# Optimizing a Three-Helix Face Against an Rrf2 Family Regulator

The surface covered here is a mixed one. On the target, a helix offers Leu5, Glu6 and Tyr9; a second stretch offers Arg27, Ala30 and Glu31; a loop presents Met34, Val35 and Thr36; and the helix that follows carries Gln37, Arg38, Phe39, Leu41, Lys42 and His45. Greasy patches therefore sit close to charged ones. The target is an Rrf2 family transcriptional regulator from Bacillota, a family of DNA-binding proteins.

Target: MVITLETDYAVRIMEVLATENSKVDARTIAEKAMVTQRFTLKILHKLVTAGLVVSFKGAHGGYTLAKASEQITLLEVIEAVEGPYMFSRCQQKAYSCDHSGTSSCRFHEIYNEVTVLVRDKLSSYTFADVLPQGRGSVGSNEESAPKNSVKA

The binder is a 93-residue minibinder that uses its helices 2, 3 and 4. At the start, helix 2 placed Leu44 by target Leu5, Glu6 and Phe39, helix 3 set Phe55 and Leu59 near Leu41, and helix 4 laid Met76 and Met80 along the loop.

Starting design: DEDEEEEEMRKKYKEKRKKMKEKFEKKFKEAGMSEDDYEEFINLNMGEDEEYEDFYRELGIDIDDFDDVMEKDFKMMEKMVKRMIEQHKKRRQ

Structure prediction before any mutation:
Amino acid sequence: MVITLETDYAVRIMEVLATENSKVDARTIAEKAMVTQRFTLKILHKLVTAGLVVSFKGAHGGYTLAKASEQITLLEVIEAVEGPYMFSRCQQKAYSCDHSGTSSCRFHEIYNEVTVLVRDKLSSYTFADVLPQGRGSVGSNEESAPKNSVKA
Amino acid sequence: DEDEEEEEMRKKYKEKRKKMKEKFEKKFKEAGMSEDDYEEFINLNMGEDEEYEDFYRELGIDIDDFDDVMEKDFKMMEKMVKRMIEQHKKRRQ
Repeated sequence: MVITLETDYAVRIMEVLATENSKVDARTIAEKAMVTQRFTLKILHKLVTAGLVVSFKGAHGGYTLAKASEQITLLEVIEAVEGPYMFSRCQQKAYSCDHSGTSSCRFHEIYNEVTVLVRDKLSSYTFADVLPQGRGSVGSNEESAPKNSVKA
Repeated sequence: DEDEEEEEMRKKYKEKRKKMKEKFEKKFKEAGMSEDDYEEFINLNMGEDEEYEDFYRELGIDIDDFDDVMEKDFKMMEKMVKRMIEQHKKRRQ
């Protein structure tokens, strides 16, 4: 369960769009996200297909968030790139679990509970929560609670 | 006919891409990075030879601009590789 390189850059691209808060062309997005234009366009396509980004055509075209940054969850961006999150392979379509050949498997139930916990946690963060005001700081004083006194 | 000019251009781009792939592969090897890391990097940033021009055309990028876009991407890839190597070295310390 490792976030891919593609997902890391998708998060960066969304950060750029949320920070600019306006229409931005792909070249500018790629420059600010420090990735190639090809990579940027590939990711933007996935984000548009997922309904998280809107594209505008023409000489003054570009991209913008499809909805407010506080309405876009981290889970949505991850799933736009990776597909539905699942903790275990046995939760994917029909799987191949076979402990006893029964319709009920305790390990399947346990893994589903873990999946729900992870999905709930990832959906509790929006792009307004994790971005522009923060820095990827491992440092000194993290904001203890998800929602704290950042309004100062 | 017109297809011959396109084939010549494809051959040119394919050769440029080959040279850049060789350059980055060498840098990855010298830094002690895995072949899986190299392949992921190339796949995401360059893709396959037969699909790169279709990708740009599908996005409406003029064929006359392919050279410029490709060259800018190669320069960005050099920056990305430099960062990746630096990060890799820090992990080994």

Nothing below was measured in a laboratory: the structures and the binding effects alike are a model's predictions. Each mutant is compared with the parent, meaning the best design so far.

## 1. L59F

Leu59, on binder helix 3, rested against target Leu41. The mutation swapped a branched aliphatic side chain for a larger aromatic one.

The mutant was predicted to strengthen binding, and it became the parent. Phe59 still met Leu41, while the neighboring binder residue Tyr56 now lay against target Arg38. The likely reason is that a bigger, flat hydrophobic group covers more of this greasy spot.

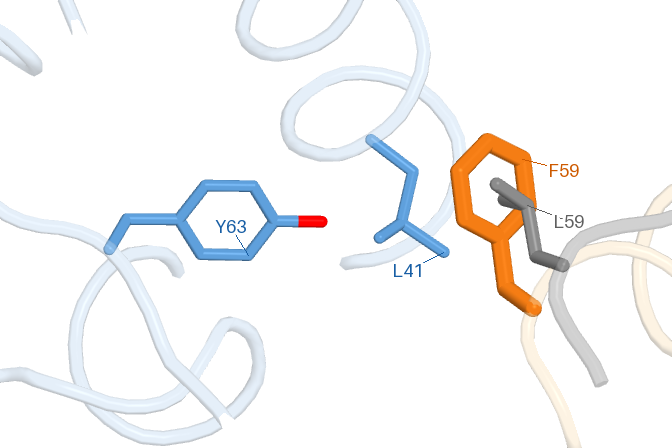
Close-up of L59F, with the old side chain in gray, the new one in orange and target residues Leu41 and Tyr63 in blue. In every panel, a dashed line is a polar contact in that particular model; a bond that most other predictions lack is treated as absent in the text.

## 2. M80F

Met80, on binder helix 4, touched target Tyr9, Val35 and Phe39. The mutation put a rigid aromatic ring in place of a flexible chain.

Predicted affinity decreased sharply, and the parent stayed. The model no longer settled on a convincing bound arrangement, so there were no new contacts to read. Phe is as hydrophobic as Met, so shape is the likelier problem: a stiff ring may not fit where a flexible chain did.

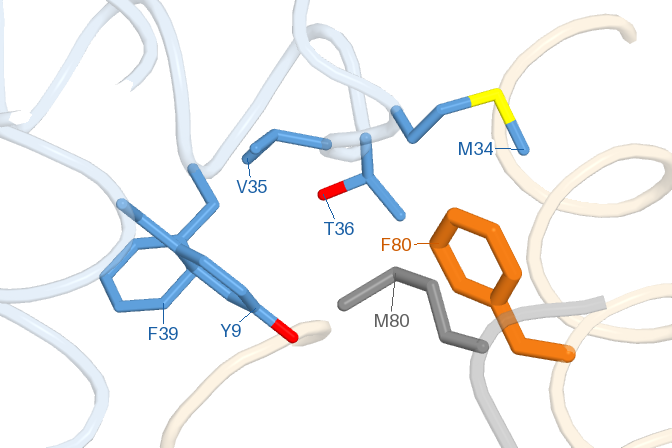
Close-up of M80F beside target residues Tyr9, Met34, Val35, Thr36 and Phe39.

## 3. D68N + M76A

Both positions are on binder helix 4. Asp68 came only marginally near target Arg27, whereas Met76 was set against Met34, Val35 and Thr36. One mutation removed a negative charge, and the other cut a long side chain down to a methyl group.

Predicted binding was greatly reduced, so the parent was kept. Again the model gave no trustworthy placement. Losing Met76's hydrophobic bulk over the loop is a plausible cause, but the two mutations were not separated.

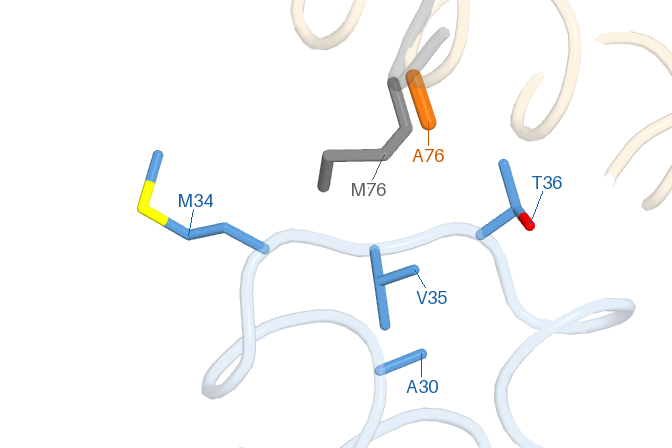
Close-up of M76A, with the mutant laid onto the earlier design's pose, near target residues Ala30, Met34, Val35 and Thr36.

## 4. L44V

Leu44, in the middle of binder helix 2, nestled against target Leu5, Glu6 and Phe39. Val is also hydrophobic but smaller.

The mutant was predicted to weaken binding, and the parent was retained. Val44 reached Leu5, Tyr9 and Phe39, but nearby contacts shifted: binder Asn45 exchanged its hydrogen bond to Thr36 for one to Tyr9 and left Phe39, and binder Arg83 lost its hydrogen bond to the backbone of Met34. The smaller side chain probably filled the site less well.

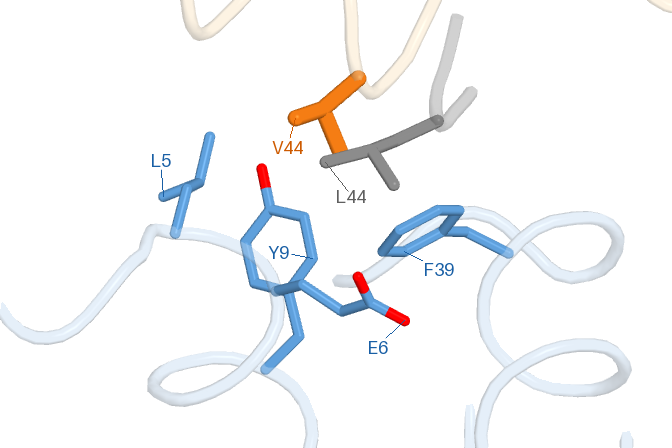
Close-up of L44V with target residues Leu5, Glu6, Tyr9 and Phe39.

## 5. E40K + M80F

Glu40, on binder helix 2, lay on target Leu5 and hydrogen-bonded to its backbone. Met80 on helix 4 still touched Tyr9, Val35 and Phe39. This mutant reversed the charge at position 40 and brought Phe to position 80.

There was a large predicted loss of affinity, and the parent did not change. No reliable bound pose emerged. M80F alone had already given a similar result, so the effect of E40K cannot be read from this pair.

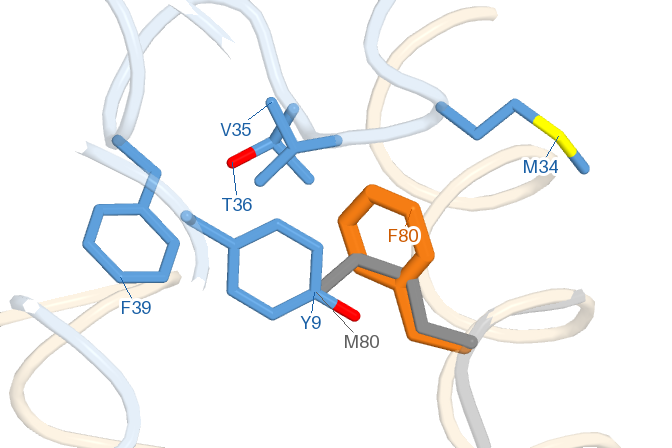
Close-up of M80F, laid onto the earlier design's pose, with target residues Tyr9, Met34, Val35, Thr36 and Phe39.

## 6. N45M + F55D

Asn45, on binder helix 2, hydrogen-bonded to target Thr36 and also touched Phe39. Phe55, on helix 3, covered Arg38, Leu41 and Lys42. One mutation traded a polar side chain for a hydrophobic one; the other did the reverse and added a negative charge.

Predicted affinity was higher, and this double mutant became the parent. Met45 sat against Tyr9 and Phe39, while Asp55 formed salt bridges with Arg38 and Lys42. Each change plausibly matched its surroundings, greasy in one case and positively charged in the other, though their shares of the gain are unknown.

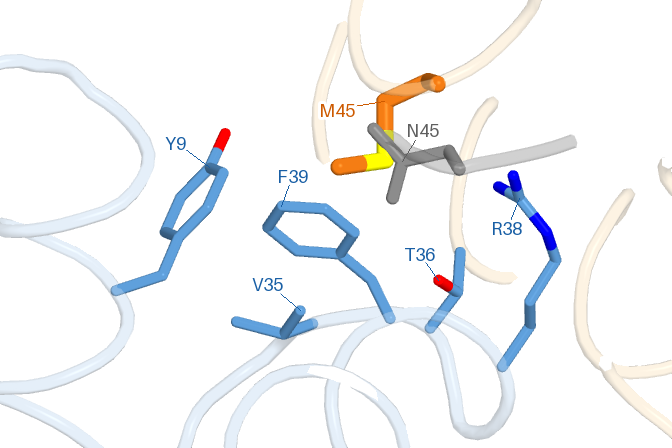
Close-up of N45M with target residues Tyr9, Val35, Thr36, Arg38 and Phe39.

## 7. E58Q

Glu58, on binder helix 3, had no steady contact with the target. The mutation removed its negative charge while keeping nearly the same size.

Predicted binding was essentially unchanged, and the parent remained in place. Gln58 made no steady contact either, which fits a position that takes little part in the interface.

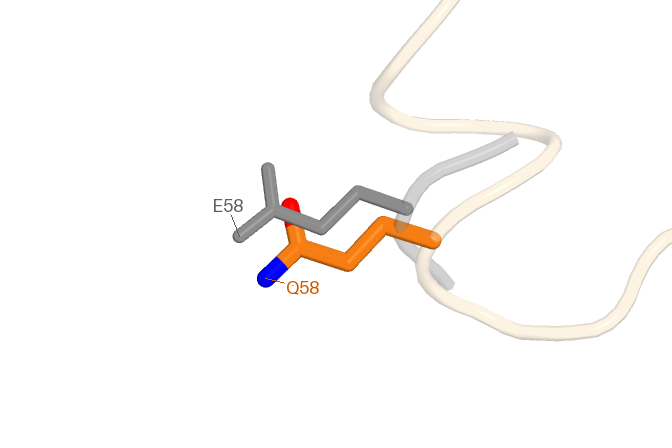
Close-up of E58Q, where no target residue is close enough to be drawn.

## 8. E40Q + L44Y + F59L

Glu40 hydrogen-bonded to the backbone of target Leu5, and Leu44 met Leu5, Glu6 and Phe39. Phe59 now spanned Leu41, Lys42 and His45. The mutant neutralized position 40, placed a large polar aromatic at 44 and returned 59 to Leu.

Predicted affinity was lower than the parent's, and none of the three mutations was kept. Gln40 preserved the backbone hydrogen bond and added contact with Thr4, and Tyr44 gained a hydrogen bond to Glu6. Leu59, however, no longer reached His45, and binder Met80 lost Met34. The smaller side chain at 59 may have contributed, but the mutant does not isolate it.

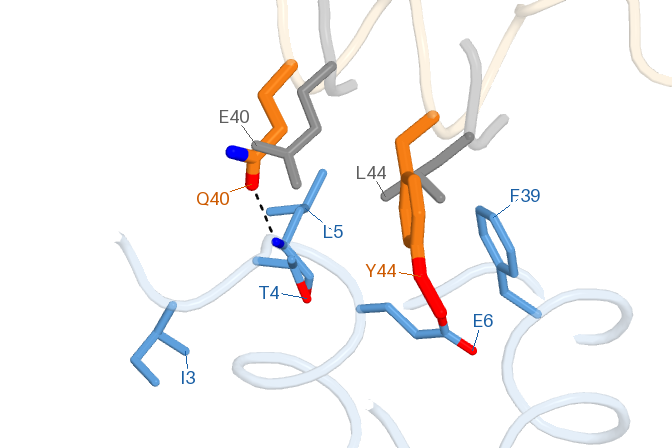
Close-up of L44Y and E40Q with target residues Ile3, Thr4, Leu5, Glu6 and Phe39.

## 9. M20L + M46L + K72E

Met20 on binder helix 1 and Met46 on helix 2 had no steady target contact in this parent. Lys72, on helix 4, lay along target Arg27, placing two positive charges close together. K72E reversed the binder's charge there.

The triple mutant was predicted to improve binding, and it became the parent. Glu72 formed a salt bridge with Arg27 and a hydrogen bond to Gln37, while Leu20 and Leu46 still made no steady contact. Replacing repulsion with attraction is the most visible explanation, although the Leu mutations could have helped indirectly.

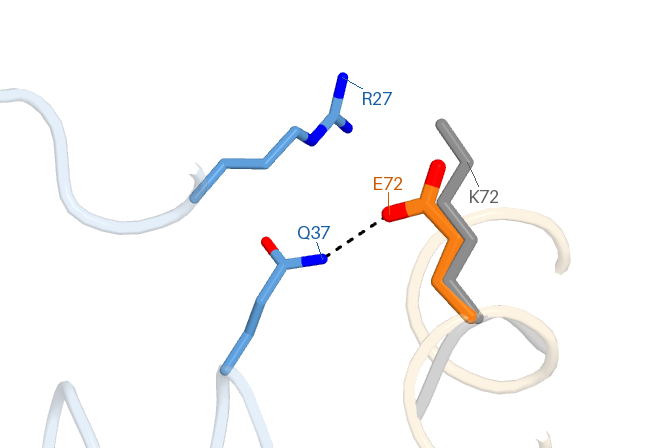
Close-up of K72E with target residues Arg27 and Gln37.

## 10. F59I + M80H

Phe59 covered target Leu41, Lys42 and His45, and Met80 touched Tyr9, Met34 and Val35. The mutations placed a smaller aliphatic group at 59 and a polar ring at 80.

Predicted binding fell by a wide margin, leaving the parent as it was. Ile59 contacted Gln37 and Leu41 only. His80 kept Tyr9 and hydrogen-bonded to the backbone of Met34, but its side chain no longer rested on the loop. Reduced hydrophobic cover probably mattered, with the two contributions unresolved.

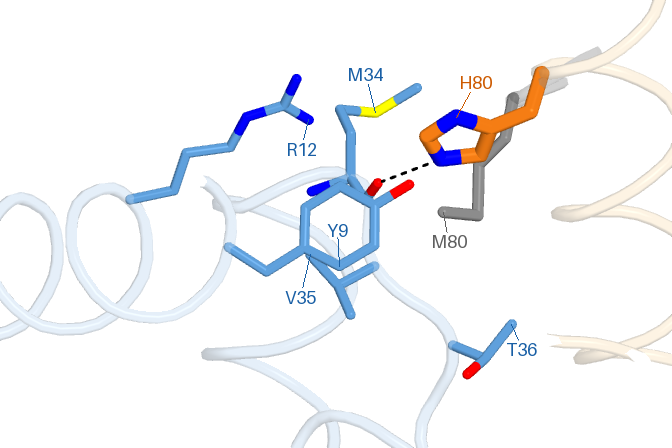
Close-up of M80H with target residues Tyr9, Arg12, Met34, Val35 and Thr36.

## 11. Y56E + F59M

Tyr56, on binder helix 3, lay over target Arg38, one turn from Phe59 and its contacts with Leu41, Lys42 and His45. The mutant introduced an acid at 56 and a flexible hydrophobic chain at 59.

A loss of affinity was predicted, and the parent held. Glu56 did form a salt bridge with Arg38, and Met59 touched Leu41, His45 and Tyr63. Yet binder Asp55 lost its salt bridges to both Arg38 and Lys42. The new acid may simply have displaced an existing charge pairing instead of adding to it.

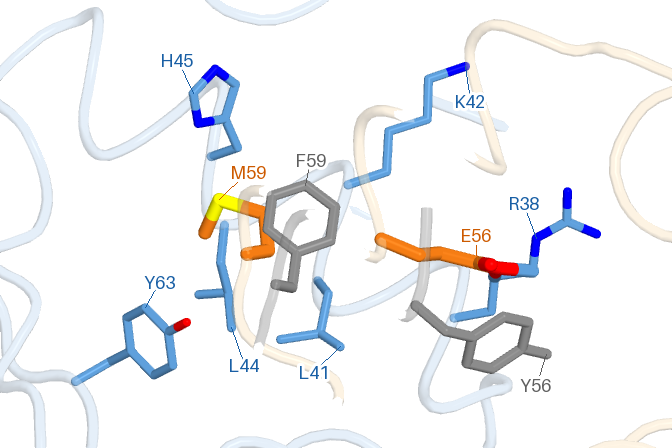
Close-up of F59M and Y56E with target residues Arg38, Leu41, Lys42, Leu44, His45 and Tyr63.

## 12. M80F

This mutation was tried again, now in a parent with different neighbors. Met80 contacted target Tyr9, Met34 and Val35.

Predicted affinity dropped steeply, and the parent was unchanged. This time a pose was available: Phe80 kept Met34 and Val35 but lost Tyr9, and binder Met76 lost Met34. The rigid ring seems a poorer match than the flexible Met.

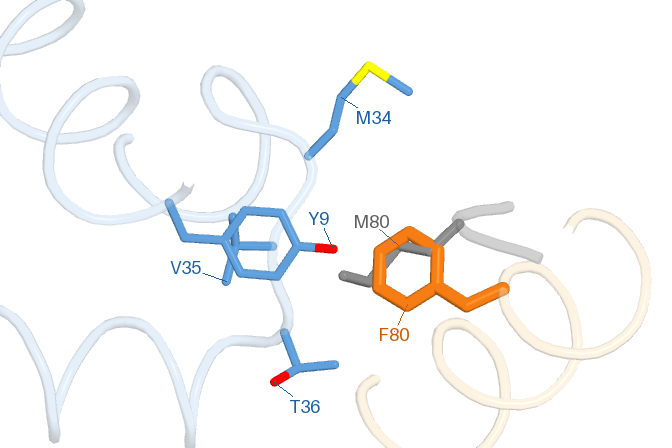
Close-up of M80F with target residues Tyr9, Met34, Val35 and Thr36.

## 13. F41V + D55N + E58W

Phe41, on binder helix 2, rested on target Leu5. Asp55 held salt bridges with Arg38 and Lys42, and Glu58 had no steady contact. The mutant shrank the first side chain, neutralized the second and put a large aromatic at the third.

The model predicted much weaker binding, and the parent stayed. Val41 made only slight contact with Leu5, Asn55 had no steady contact, and Trp58 merely grazed His45. Binder Met45 and Met80 also lost Tyr9. Losing the charge at 55 is a plausible factor, but one among several.

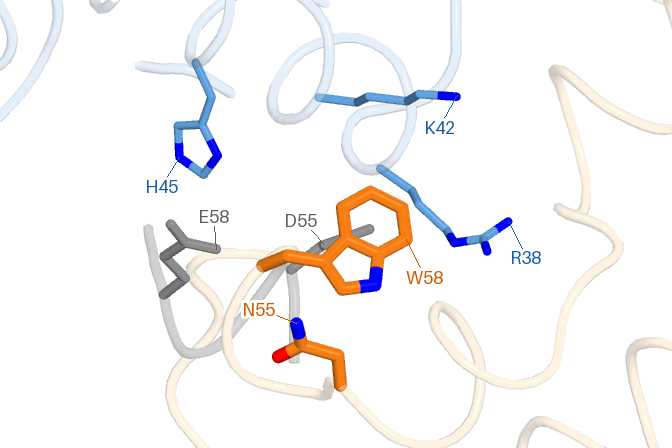
Close-up of D55N and E58W, with the old binder laid onto the new pose, near target residues Arg38, Lys42 and His45.

## 14. E58H + E72R + D73E

Glu58 was free of steady contact. Glu72 paired with target Arg27 and hydrogen-bonded to Gln37, while its neighbor Asp73 hydrogen-bonded to the backbone of Gln37 and Arg38. The mutant put His at 58, reversed the charge at 72 and lengthened the acid at 73.

Predicted binding was reduced, and the parent was kept. Glu73 retained the contacts of Asp73, but Arg72 set a positive charge beside Arg27. That repulsion is the clearest likely cause, though not an isolated one.

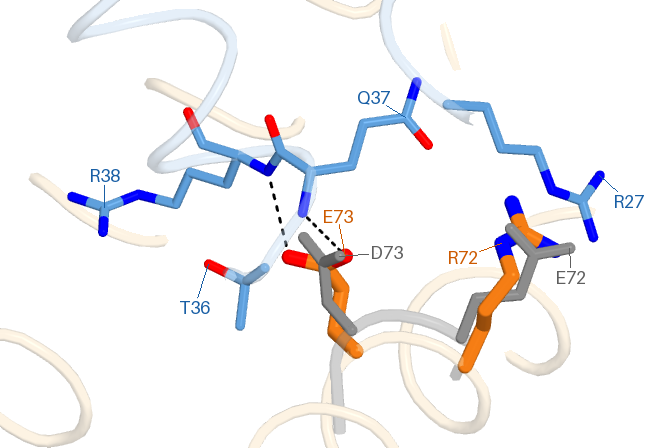
Close-up of D73E and E72R with target residues Arg27, Thr36, Gln37 and Arg38.

## 15. D73N

Asp73, on binder helix 4, touched target Thr36 and Gln37 and hydrogen-bonded to the backbone of Gln37 and Arg38. Asn is almost the same size but uncharged.

The mutant was predicted to weaken binding severely, so the parent was not replaced. Asn73 kept the backbone hydrogen bonds but lost its contact with the Gln37 side chain, and binder Glu72 lost its hydrogen bond to Gln37. The missing negative charge probably made the bonding weaker, yet the contacts alone do not fully explain so large a drop.

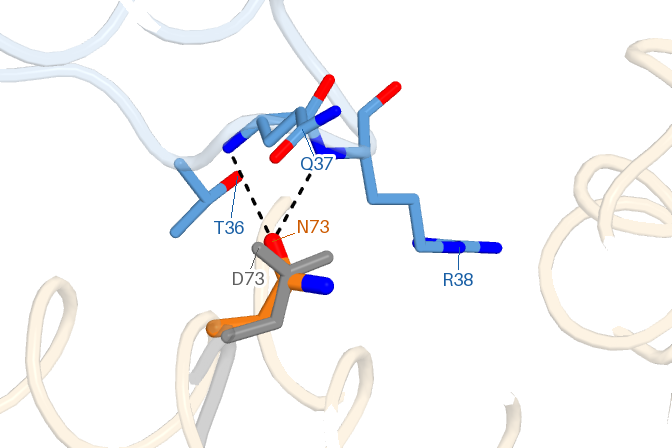
Close-up of D73N with target residues Thr36, Gln37 and Arg38.

## The final design

The best design overall was the triple mutant M20L + M46L + K72E, which also carried L59F, N45M and F55D from earlier parents. Its predicted affinity was far higher than that of the starting design.

Final design: DEDEEEEEMRKKYKEKRKKLKEKFEKKFKEAGMSEDDYEEFINLMLGEDEEYEDDYREFGIDIDDFDDVMEEDFKMMEKMVKRMIEQHKKRRQ

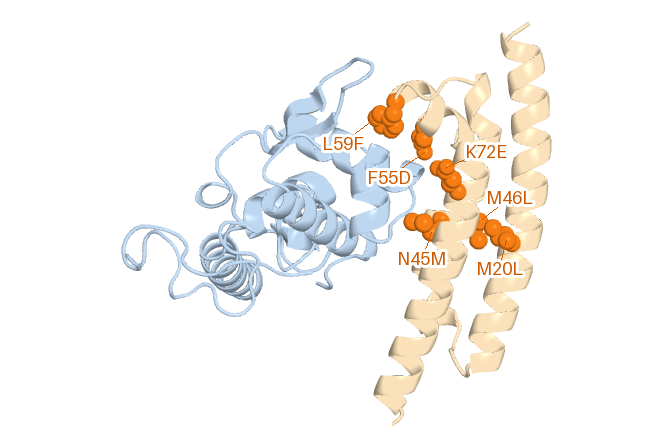
The whole final complex, with the target in pale blue, the binder in pale orange and the side chains that differ from the start as orange spheres.

## What this target wants from a binder

The predictions favor hydrophobic side chains of the right shape over the greasy patches. Position 80, facing Tyr9 and the Met34–Val35 loop, favored Met: Phe failed there even alone, and His did poorly in a pair. Position 44 favored Leu, since Val alone was worse and Tyr came in a weaker triple mutant. Phe at 59 improved on Leu by itself, and mutants that carried Leu, Ile or Met there later all fell behind, though always with other changes. Met76 appears worth keeping over the loop, and Met45 suits Tyr9 and Phe39, but neither was tested alone.

Around the target's positive charges, the predictions favor acids. Asp73 has the firmest support, because neutralizing it alone was very costly. Asp55 facing Arg38 and Lys42, and Glu72 facing Arg27, are supported by their contacts and by combined mutants. It seems best to avoid a positive charge near Arg27, and to be wary of adding an acid at 56 that may disturb Asp55. Position 58 tolerated the loss of its charge and appears to offer little to gain.